Designing a minibinder against a putative Se/S carrier domain from Clostridium

The target is a putative Se/S carrier protein-like domain-containing protein from Clostridium, possibly just one domain of it.

Target sequence: MEVCDDKYIMVIASNSQATYLYNELMKKGINVEFISTPAKISSGCSKSIIFNSKDTKEIVLEVKNIKIKIDGIYNMVKNDKDYNYIKI

Starting 92-residue binder: HNKNKLEKYEFFANDGGVDVYVIAEKKGKRVRLKVEPLNADVSDFVKELKKDKMIVLNILDKGRKRLWIVDIKKLKQKGKEIEIEGTFTPFN

The predicted pose of the binder on its target:
């Protein structure tokens, strides 16, 4: 039985804030994927990070501490050969 | 019976690497939690919660919402149990 990864995607409103958050997380040794926000989530030109659920607390704390504006956090659910996104 | 209904939950979750057992009462955005850490010293966990002012519950229940992010308003340790009053964080 295939099990979906415990992966989340956080959509950041500002591209400069997204880059800043990514760099801060890397400084802390928190490895995330930095991608363009999937079209299924938003038609805008925003950036997102994909992260393991185990890192959620540290990432959310960083977002709160540096006051980054987040458009949402989504659970990534694998469906056959693609992903669906469920907003938390 | 529409909104403001008290909802009760009981689940296992993980907060930043700490496995927890949770009994929760939710009413709209308000939540009261009774939290028992299963793999960490309770007083060390309390210190981290007081510093963070937030508990992030990655819930291990497959039919349920998988992530609760709660801003802590009140916290009290009672033995191995932690009582938390808080509100869900709106990330919009």

The site spans a target helix and neighboring strands. On the helix, Thr56, Val60 and Leu61 offer packing surfaces, with charged Lys57 and Lys64 alongside, while the strands contribute Tyr8. All structures and effects on binding here are a model's predictions, not measurements.

1. The first mutant changes binder valine 56 to tryptophan and asparagine 58 to leucine. The valine rests against target Thr56 and Lys57, and the asparagine hydrogen-bonds to target Tyr8. The pair is predicted to impair binding severely, leaving no reliable docked arrangement. Tryptophan may be too bulky, and leucine's side chain cannot hydrogen-bond.

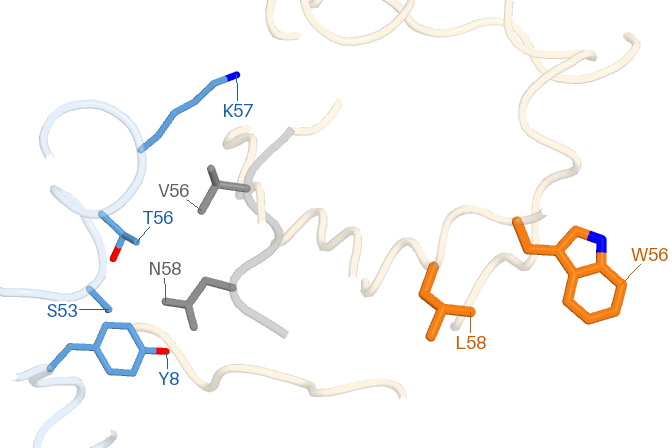
Valine 56 to tryptophan and asparagine 58 to leucine, overlaid on the earlier pose near target Tyr8, Thr56 and Lys57, with old side chains gray, new ones orange and target residues blue. In every panel, a dashed line is a polar contact in that particular model; some don't hold up in repeat predictions, and the text doesn't count them.

2. Leucine 49 to glutamate is paired with arginine 66 to methionine. The original residues only graze target Lys57 and Tyr8, respectively. This mutant scores far below the start, and the model cannot place it confidently. Such light contacts do not explain the loss.

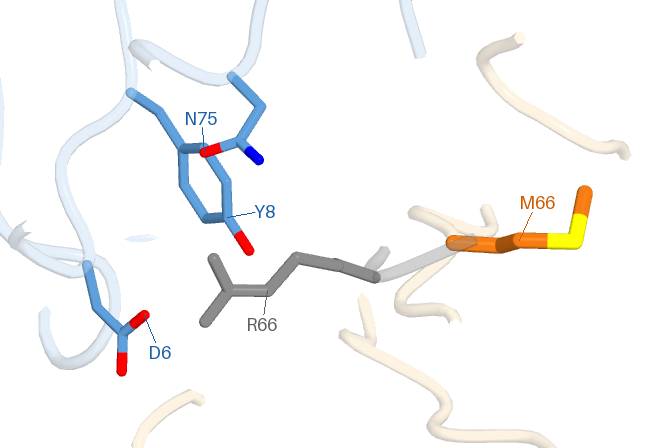
Arginine 66 to methionine, overlaid on the earlier pose near target Asp6, Tyr8 and Asn75.

3. Next come tyrosine 9 to isoleucine and methionine 54 to isoleucine. The tyrosine has no lasting target contact, whereas the methionine lies across target Val60, Leu61 and Lys64. Predicted binding falls sharply, with no dependable pose. Branched isoleucine may fit the helix poorly, though either mutation could be responsible.

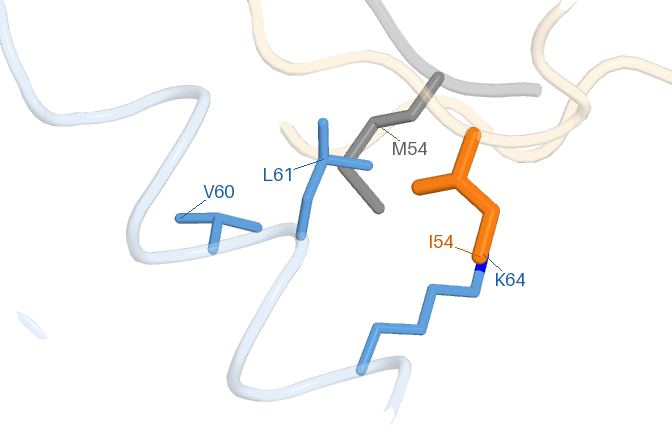
Methionine 54 to isoleucine, overlaid on the earlier pose beside target Val60, Leu61 and Lys64.

4. Methionine 54 to tryptophan alters the same helix contact, together with asparagine 92 to glutamine at the binder's tip, which brushes target Lys69, Ile70, Asp71 and Lys87. The mutant scores far below the start and docks uncertainly. The large double ring may crowd the helix, but its effect is not isolated.

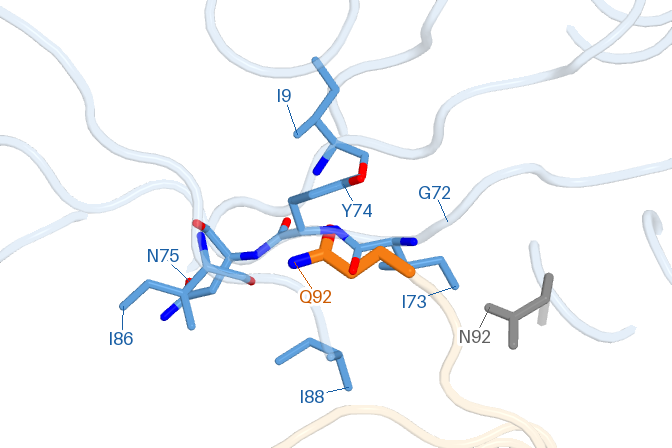
Asparagine 92 to glutamine, overlaid on the earlier pose near target Gly72, Ile73 and Ile88.

5. Methionine 54 to valine, alone, shortens the side chain covering target Val60, Leu61 and Lys64. It is predicted to impair binding greatly, and no convincing complex forms. Valine probably lacks the reach to span this patch.

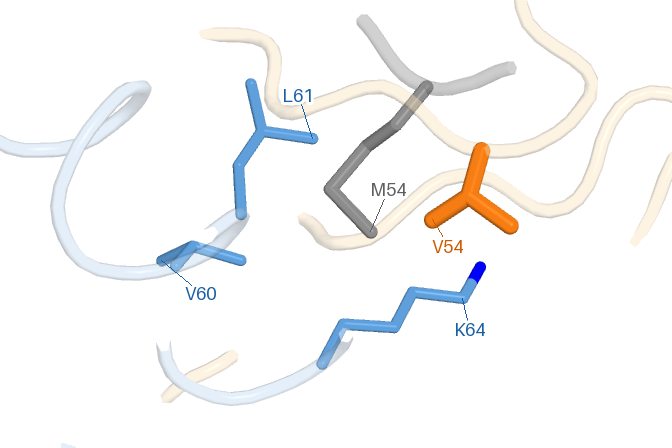
Methionine 54 to valine, overlaid on the earlier pose beside target Val60, Leu61 and Lys64.

6. Valine 56 to glutamine and leucine 67 to glutamine replace residues that sit against target Thr56 and Lys57, and against target Tyr8, Thr56 and Ile88, respectively. The result is far below the start, without a trustworthy pose. Burying polar amides where hydrocarbon packed is probably costly.

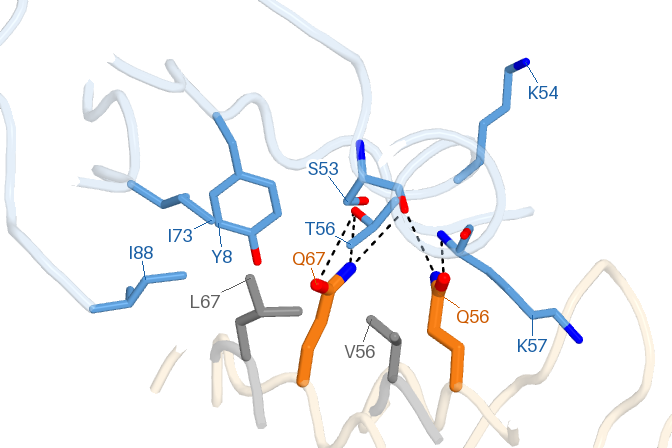
Valine 56 and leucine 67 to glutamine, near target Tyr8, Thr56, Lys57 and Ile88.

7. Tyrosine 21 to lysine changes a strand residue with no persistent target contact. It is predicted to improve binding, and the mutant becomes the best design so far. The lysine also stays clear of the target. However, binder Leu67 trades target Tyr8 for Ile73 and forms a backbone hydrogen bond with Ile88, while binder Lys65 meets target Asn75. The effect appears indirect, perhaps through how the binder's sheet sits.

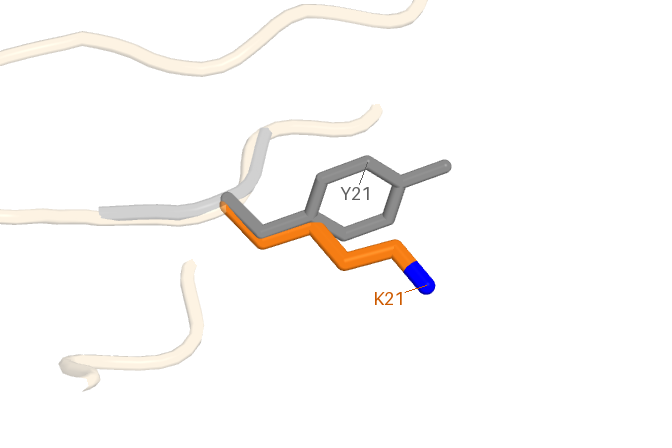
Tyrosine 21 to lysine, with the old binder overlaid on the new pose and no target residue close enough to draw.

8. Arginine 66 to tyrosine replaces a residue that now skims target Ile88. Predicted binding is essentially unchanged, so arginine stays. Tyrosine makes the same glancing contact, suggesting a peripheral position, although binder Lys65 leaves target Asn75.

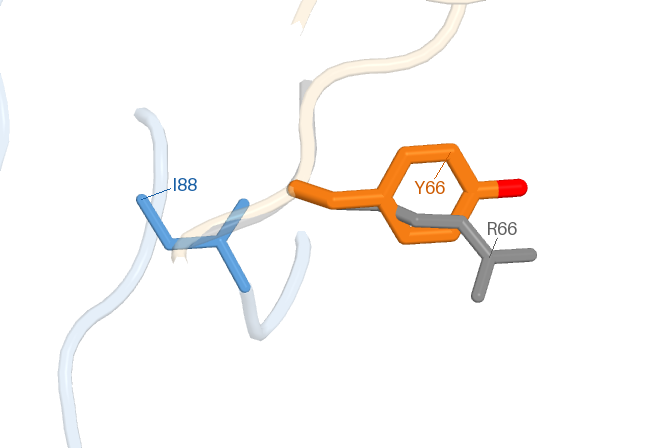
Arginine 66 to tyrosine beside target Ile88.

9. Leucine 67 to valine accompanies aspartate 71 to glutamate. The leucine nestles against target Thr56, Ile73 and Ile88, and the aspartate forms a salt bridge with target Lys64. The mutant scores far below the best design so far. Valine touches target Tyr8 and Ile88 but loses the other packing and the backbone bond, and glutamate loses the salt bridge. Binder Asn58 also releases target Tyr8. Side-chain length may matter at either position.

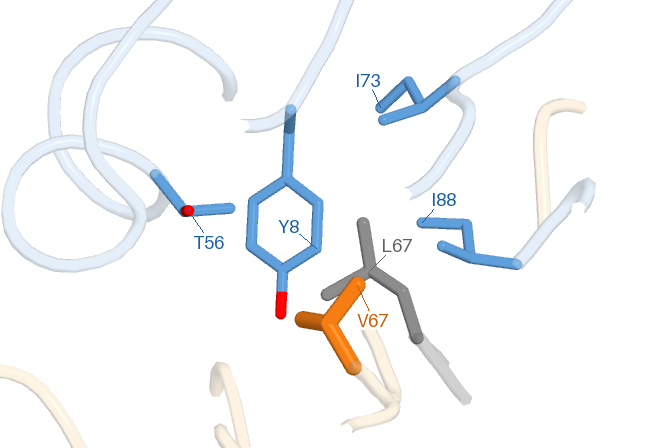
Leucine 67 to valine among target Tyr8, Thr56, Ile73 and Ile88.

10. This mutant changes aspartate 52 to glutamate and leucine 60 to phenylalanine. The aspartate pairs with target Lys57 and touches Leu61, while the leucine has no regular target contact. It scores about level and is not kept. Glutamate preserves the salt bridge and Leu61 contact, so either acid seems to serve. Phenylalanine stays off the interface, and binder Leu67 loses its backbone bond.

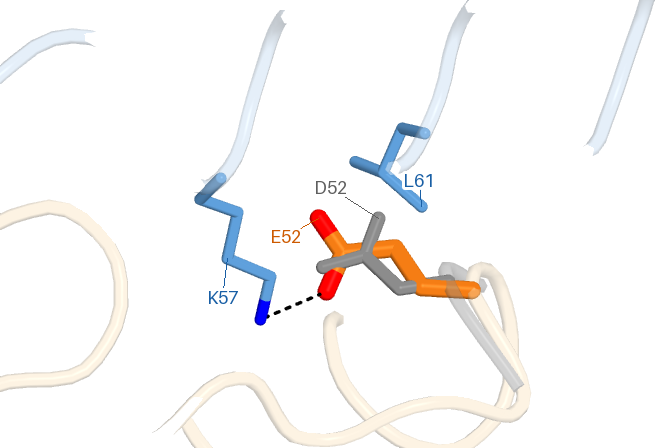
Aspartate 52 to glutamate beside target Lys57 and Leu61.

11. Leucine 49 to alanine joins phenylalanine 91 to tryptophan. The leucine grazes target Lys57, and the phenylalanine lies against target Val60, Val63, Ile70 and Ile73. Predicted binding holds steady, and neither mutation is adopted. Alanine loses its faint contact, and binder Leu67 its backbone bond. Tryptophan keeps the packing except on Ile73, so extra bulk apparently adds little.

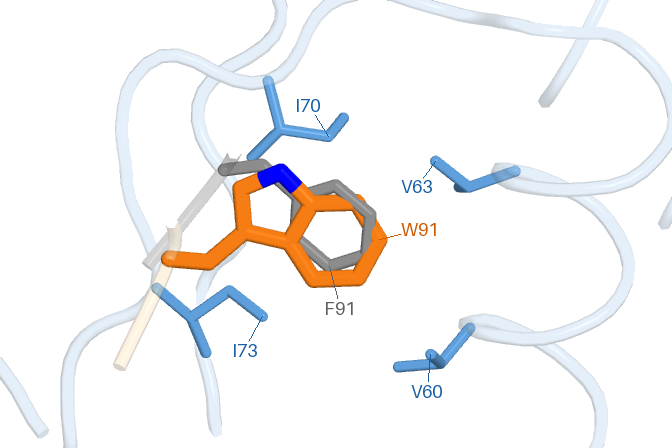
Phenylalanine 91 to tryptophan among target Val60, Val63, Ile70 and Ile73.

12. Histidine 1 to glutamine, away from the interface, comes with phenylalanine 91 to histidine on that same hydrophobic patch. The pair is predicted to improve binding, and both are carried forward. Binder His91 retains only Ile73 from the patch but hydrogen-bonds to the backbone of target Ile88, and binder Asn92 settles against target Lys87. Gln1 remains out of contact. A smaller, polar ring may anchor the tail better, though its contribution is not isolated.

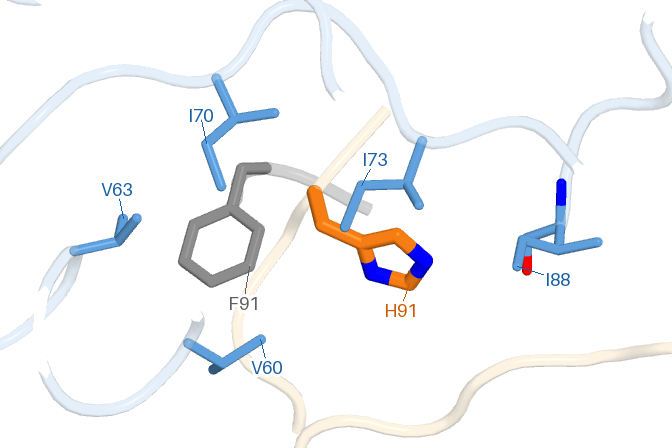
Phenylalanine 91 to histidine among target Val60, Ile70, Ile73 and Ile88.

13. Leucine 49 to isoleucine and aspartate 52 to asparagine alter a faint contact and a salt bridge, both with target Lys57. The mutant scores below the best design so far. Isoleucine still grazes the lysine. Asparagine keeps target Leu61 and gains a backbone hydrogen bond to Lys64, but the salt bridge goes, as does binder Met54's backbone bond to Lys57. The missing charge is the likely cause.

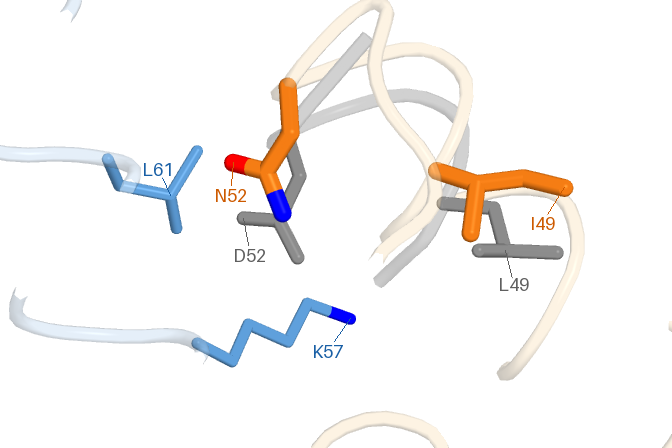
Aspartate 52 to asparagine and leucine 49 to isoleucine near target Lys57 and Leu61.

14. Leucine 49 to valine, at the rim near target Lys57, is combined with leucine 67 to alanine, where the leucine contacts target Thr56, Ile73 and Ile88. Predicted binding drops steeply and the pose becomes uncertain. Alanine probably leaves a gap, consistent with the earlier mutants that replace this leucine.

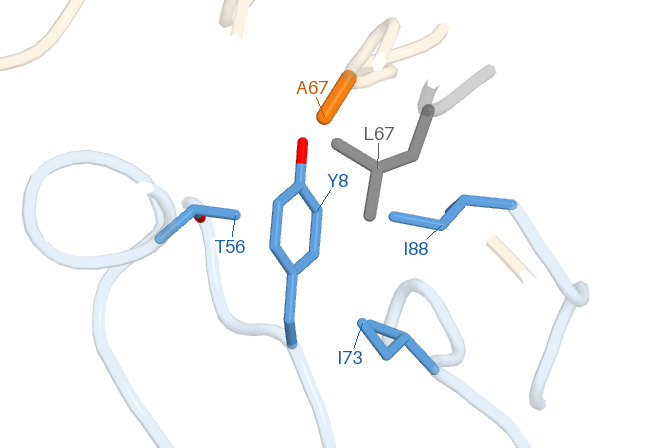
Leucine 67 to alanine among target Tyr8, Thr56, Ile73 and Ile88.

15. Lysine 65 to tryptophan replaces a residue that now forms a salt bridge with target Asp6 and leans on Asn75. It is predicted to impair binding. Tryptophan only brushes target Tyr8, Asn75 and Ile88, apparently offering nothing to replace the polar link to Asp6.

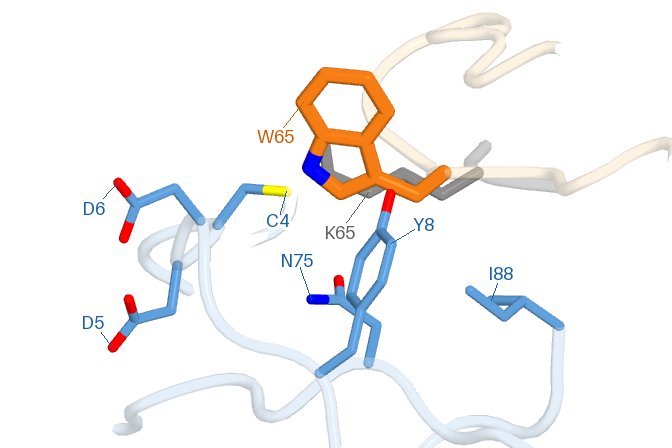
Lysine 65 to tryptophan near target Asp6, Tyr8, Asn75 and Ile88.

16. Methionine 54 to tyrosine and lysine 65 to tyrosine revisit the contacts with the target helix and with target Asp6. The mutant scores about the same and is set aside. Binder Tyr54 keeps target Leu61, Lys64 and the backbone bond to Lys57 but loses Val60, while binder Tyr65 hydrogen-bonds to target Asp6. Binder His91 gains a backbone bond with target Gly72, and binder Asp71 loses its salt bridge. Gains and losses may cancel.

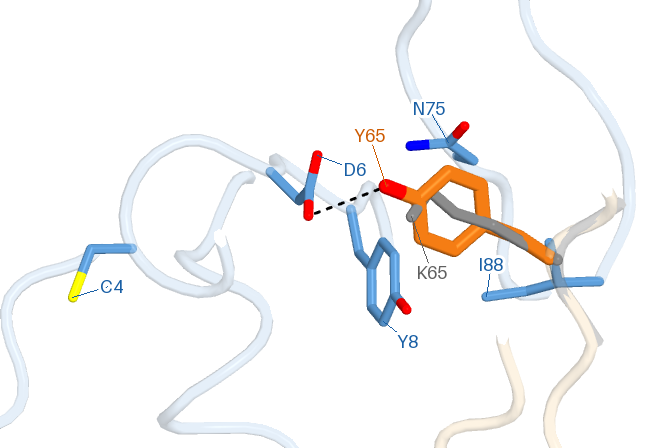
Lysine 65 to tyrosine near target Asp6, Tyr8 and Asn75.

17. Serine 43 to aspartate changes a helix residue outside the interface, and asparagine 58 to aspartate changes one hydrogen-bonded to target Tyr8. The pair is predicted to improve binding and becomes the best design so far. Binder Asp43 makes no stable contact, while Asp58 keeps the Tyr8 bond, which a carboxylate may accept more strongly. New hydrogen bonds join binder Lys53, Lys65 and His91 to target Lys64, Tyr8 and Gly72, respectively, although binder Lys65 leaves target Asn75 and binder Leu67 loses its backbone bond. Neither mutation can be credited alone.

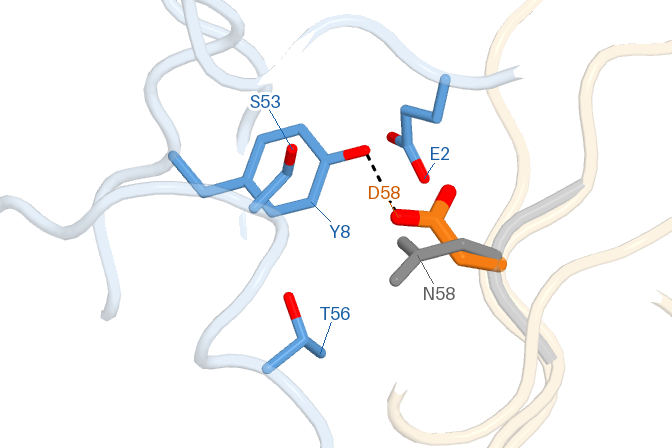
Asparagine 58 to aspartate near target Glu2, Tyr8, Ser53 and Thr56.

18. Isoleucine 69 to lysine is paired with asparagine 92 to glutamine. The isoleucine rests on target Val60, and the asparagine hydrogen-bonds to the backbones of target Ile73 and Ile88. This mutant scores far below the best design so far. Lysine still reaches Val60, but glutamine loses those bonds, and binder His91 loses its hold on both isoleucines. The longer amide may dislodge the tail, or the charge may suit the hydrophobic surface poorly.

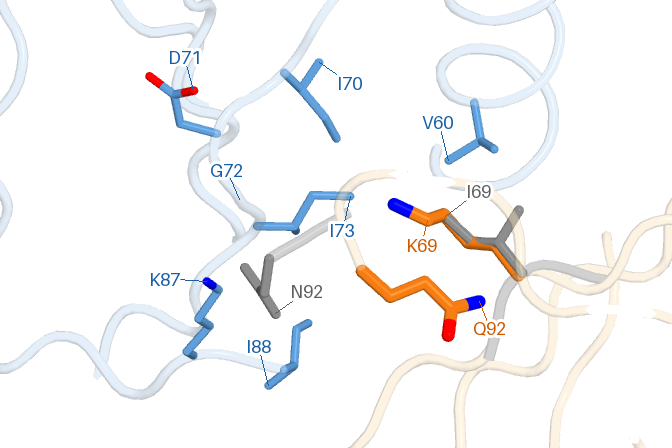
Asparagine 92 to glutamine and isoleucine 69 to lysine near target Val60, Ile73 and Ile88.

The overall best is mutant 17, which scores far above the start and has a confidently predicted interface. It carries histidine 1 to glutamine, tyrosine 21 to lysine, serine 43 to aspartate, asparagine 58 to aspartate and phenylalanine 91 to histidine.

Final sequence: QNKNKLEKYEFFANDGGVDVKVIAEKKGKRVRLKVEPLNADVDDFVKELKKDKMIVLDILDKGRKRLWIVDIKKLKQKGKEIEIEGTFTPHN

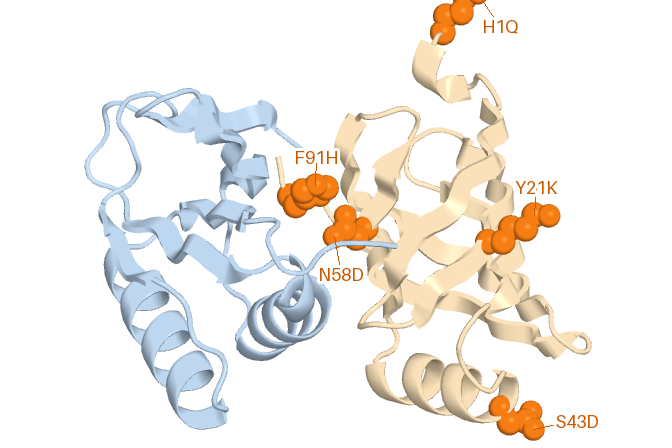
The final complex, with the target pale blue, the binder pale orange and side chains differing from the start as orange spheres.

Against this target, the predictions favor a hydrophobic center with polar anchors around it. Binder Met54, Val56 and Ile69 cover the helix around target Val60, and binder Leu67 fits against target Thr56, Ile73 and Ile88. Position 54 seems to need reach, with tyrosine tolerated in one pairing.

Around that center, the predictions favor acids at binder positions 15 and 52 for target Lys57, and aspartate at 71 for target Lys64. Aspartate at 58 suits target Tyr8, and position 65 needs a hydrogen-bond donor, such as lysine, that reaches target Asp6. Binder His91 and Asn92 fasten the tail to exposed target backbone. Positions outside the interface also deserve attention, as binder Lys21 shows.

The predictions argue against short branched residues at 54, shrinking Leu67, putting polar groups in the center, neutralizing position 52, tryptophan at 65 and lengthening Asn92, although most of these lessons rest on paired mutations.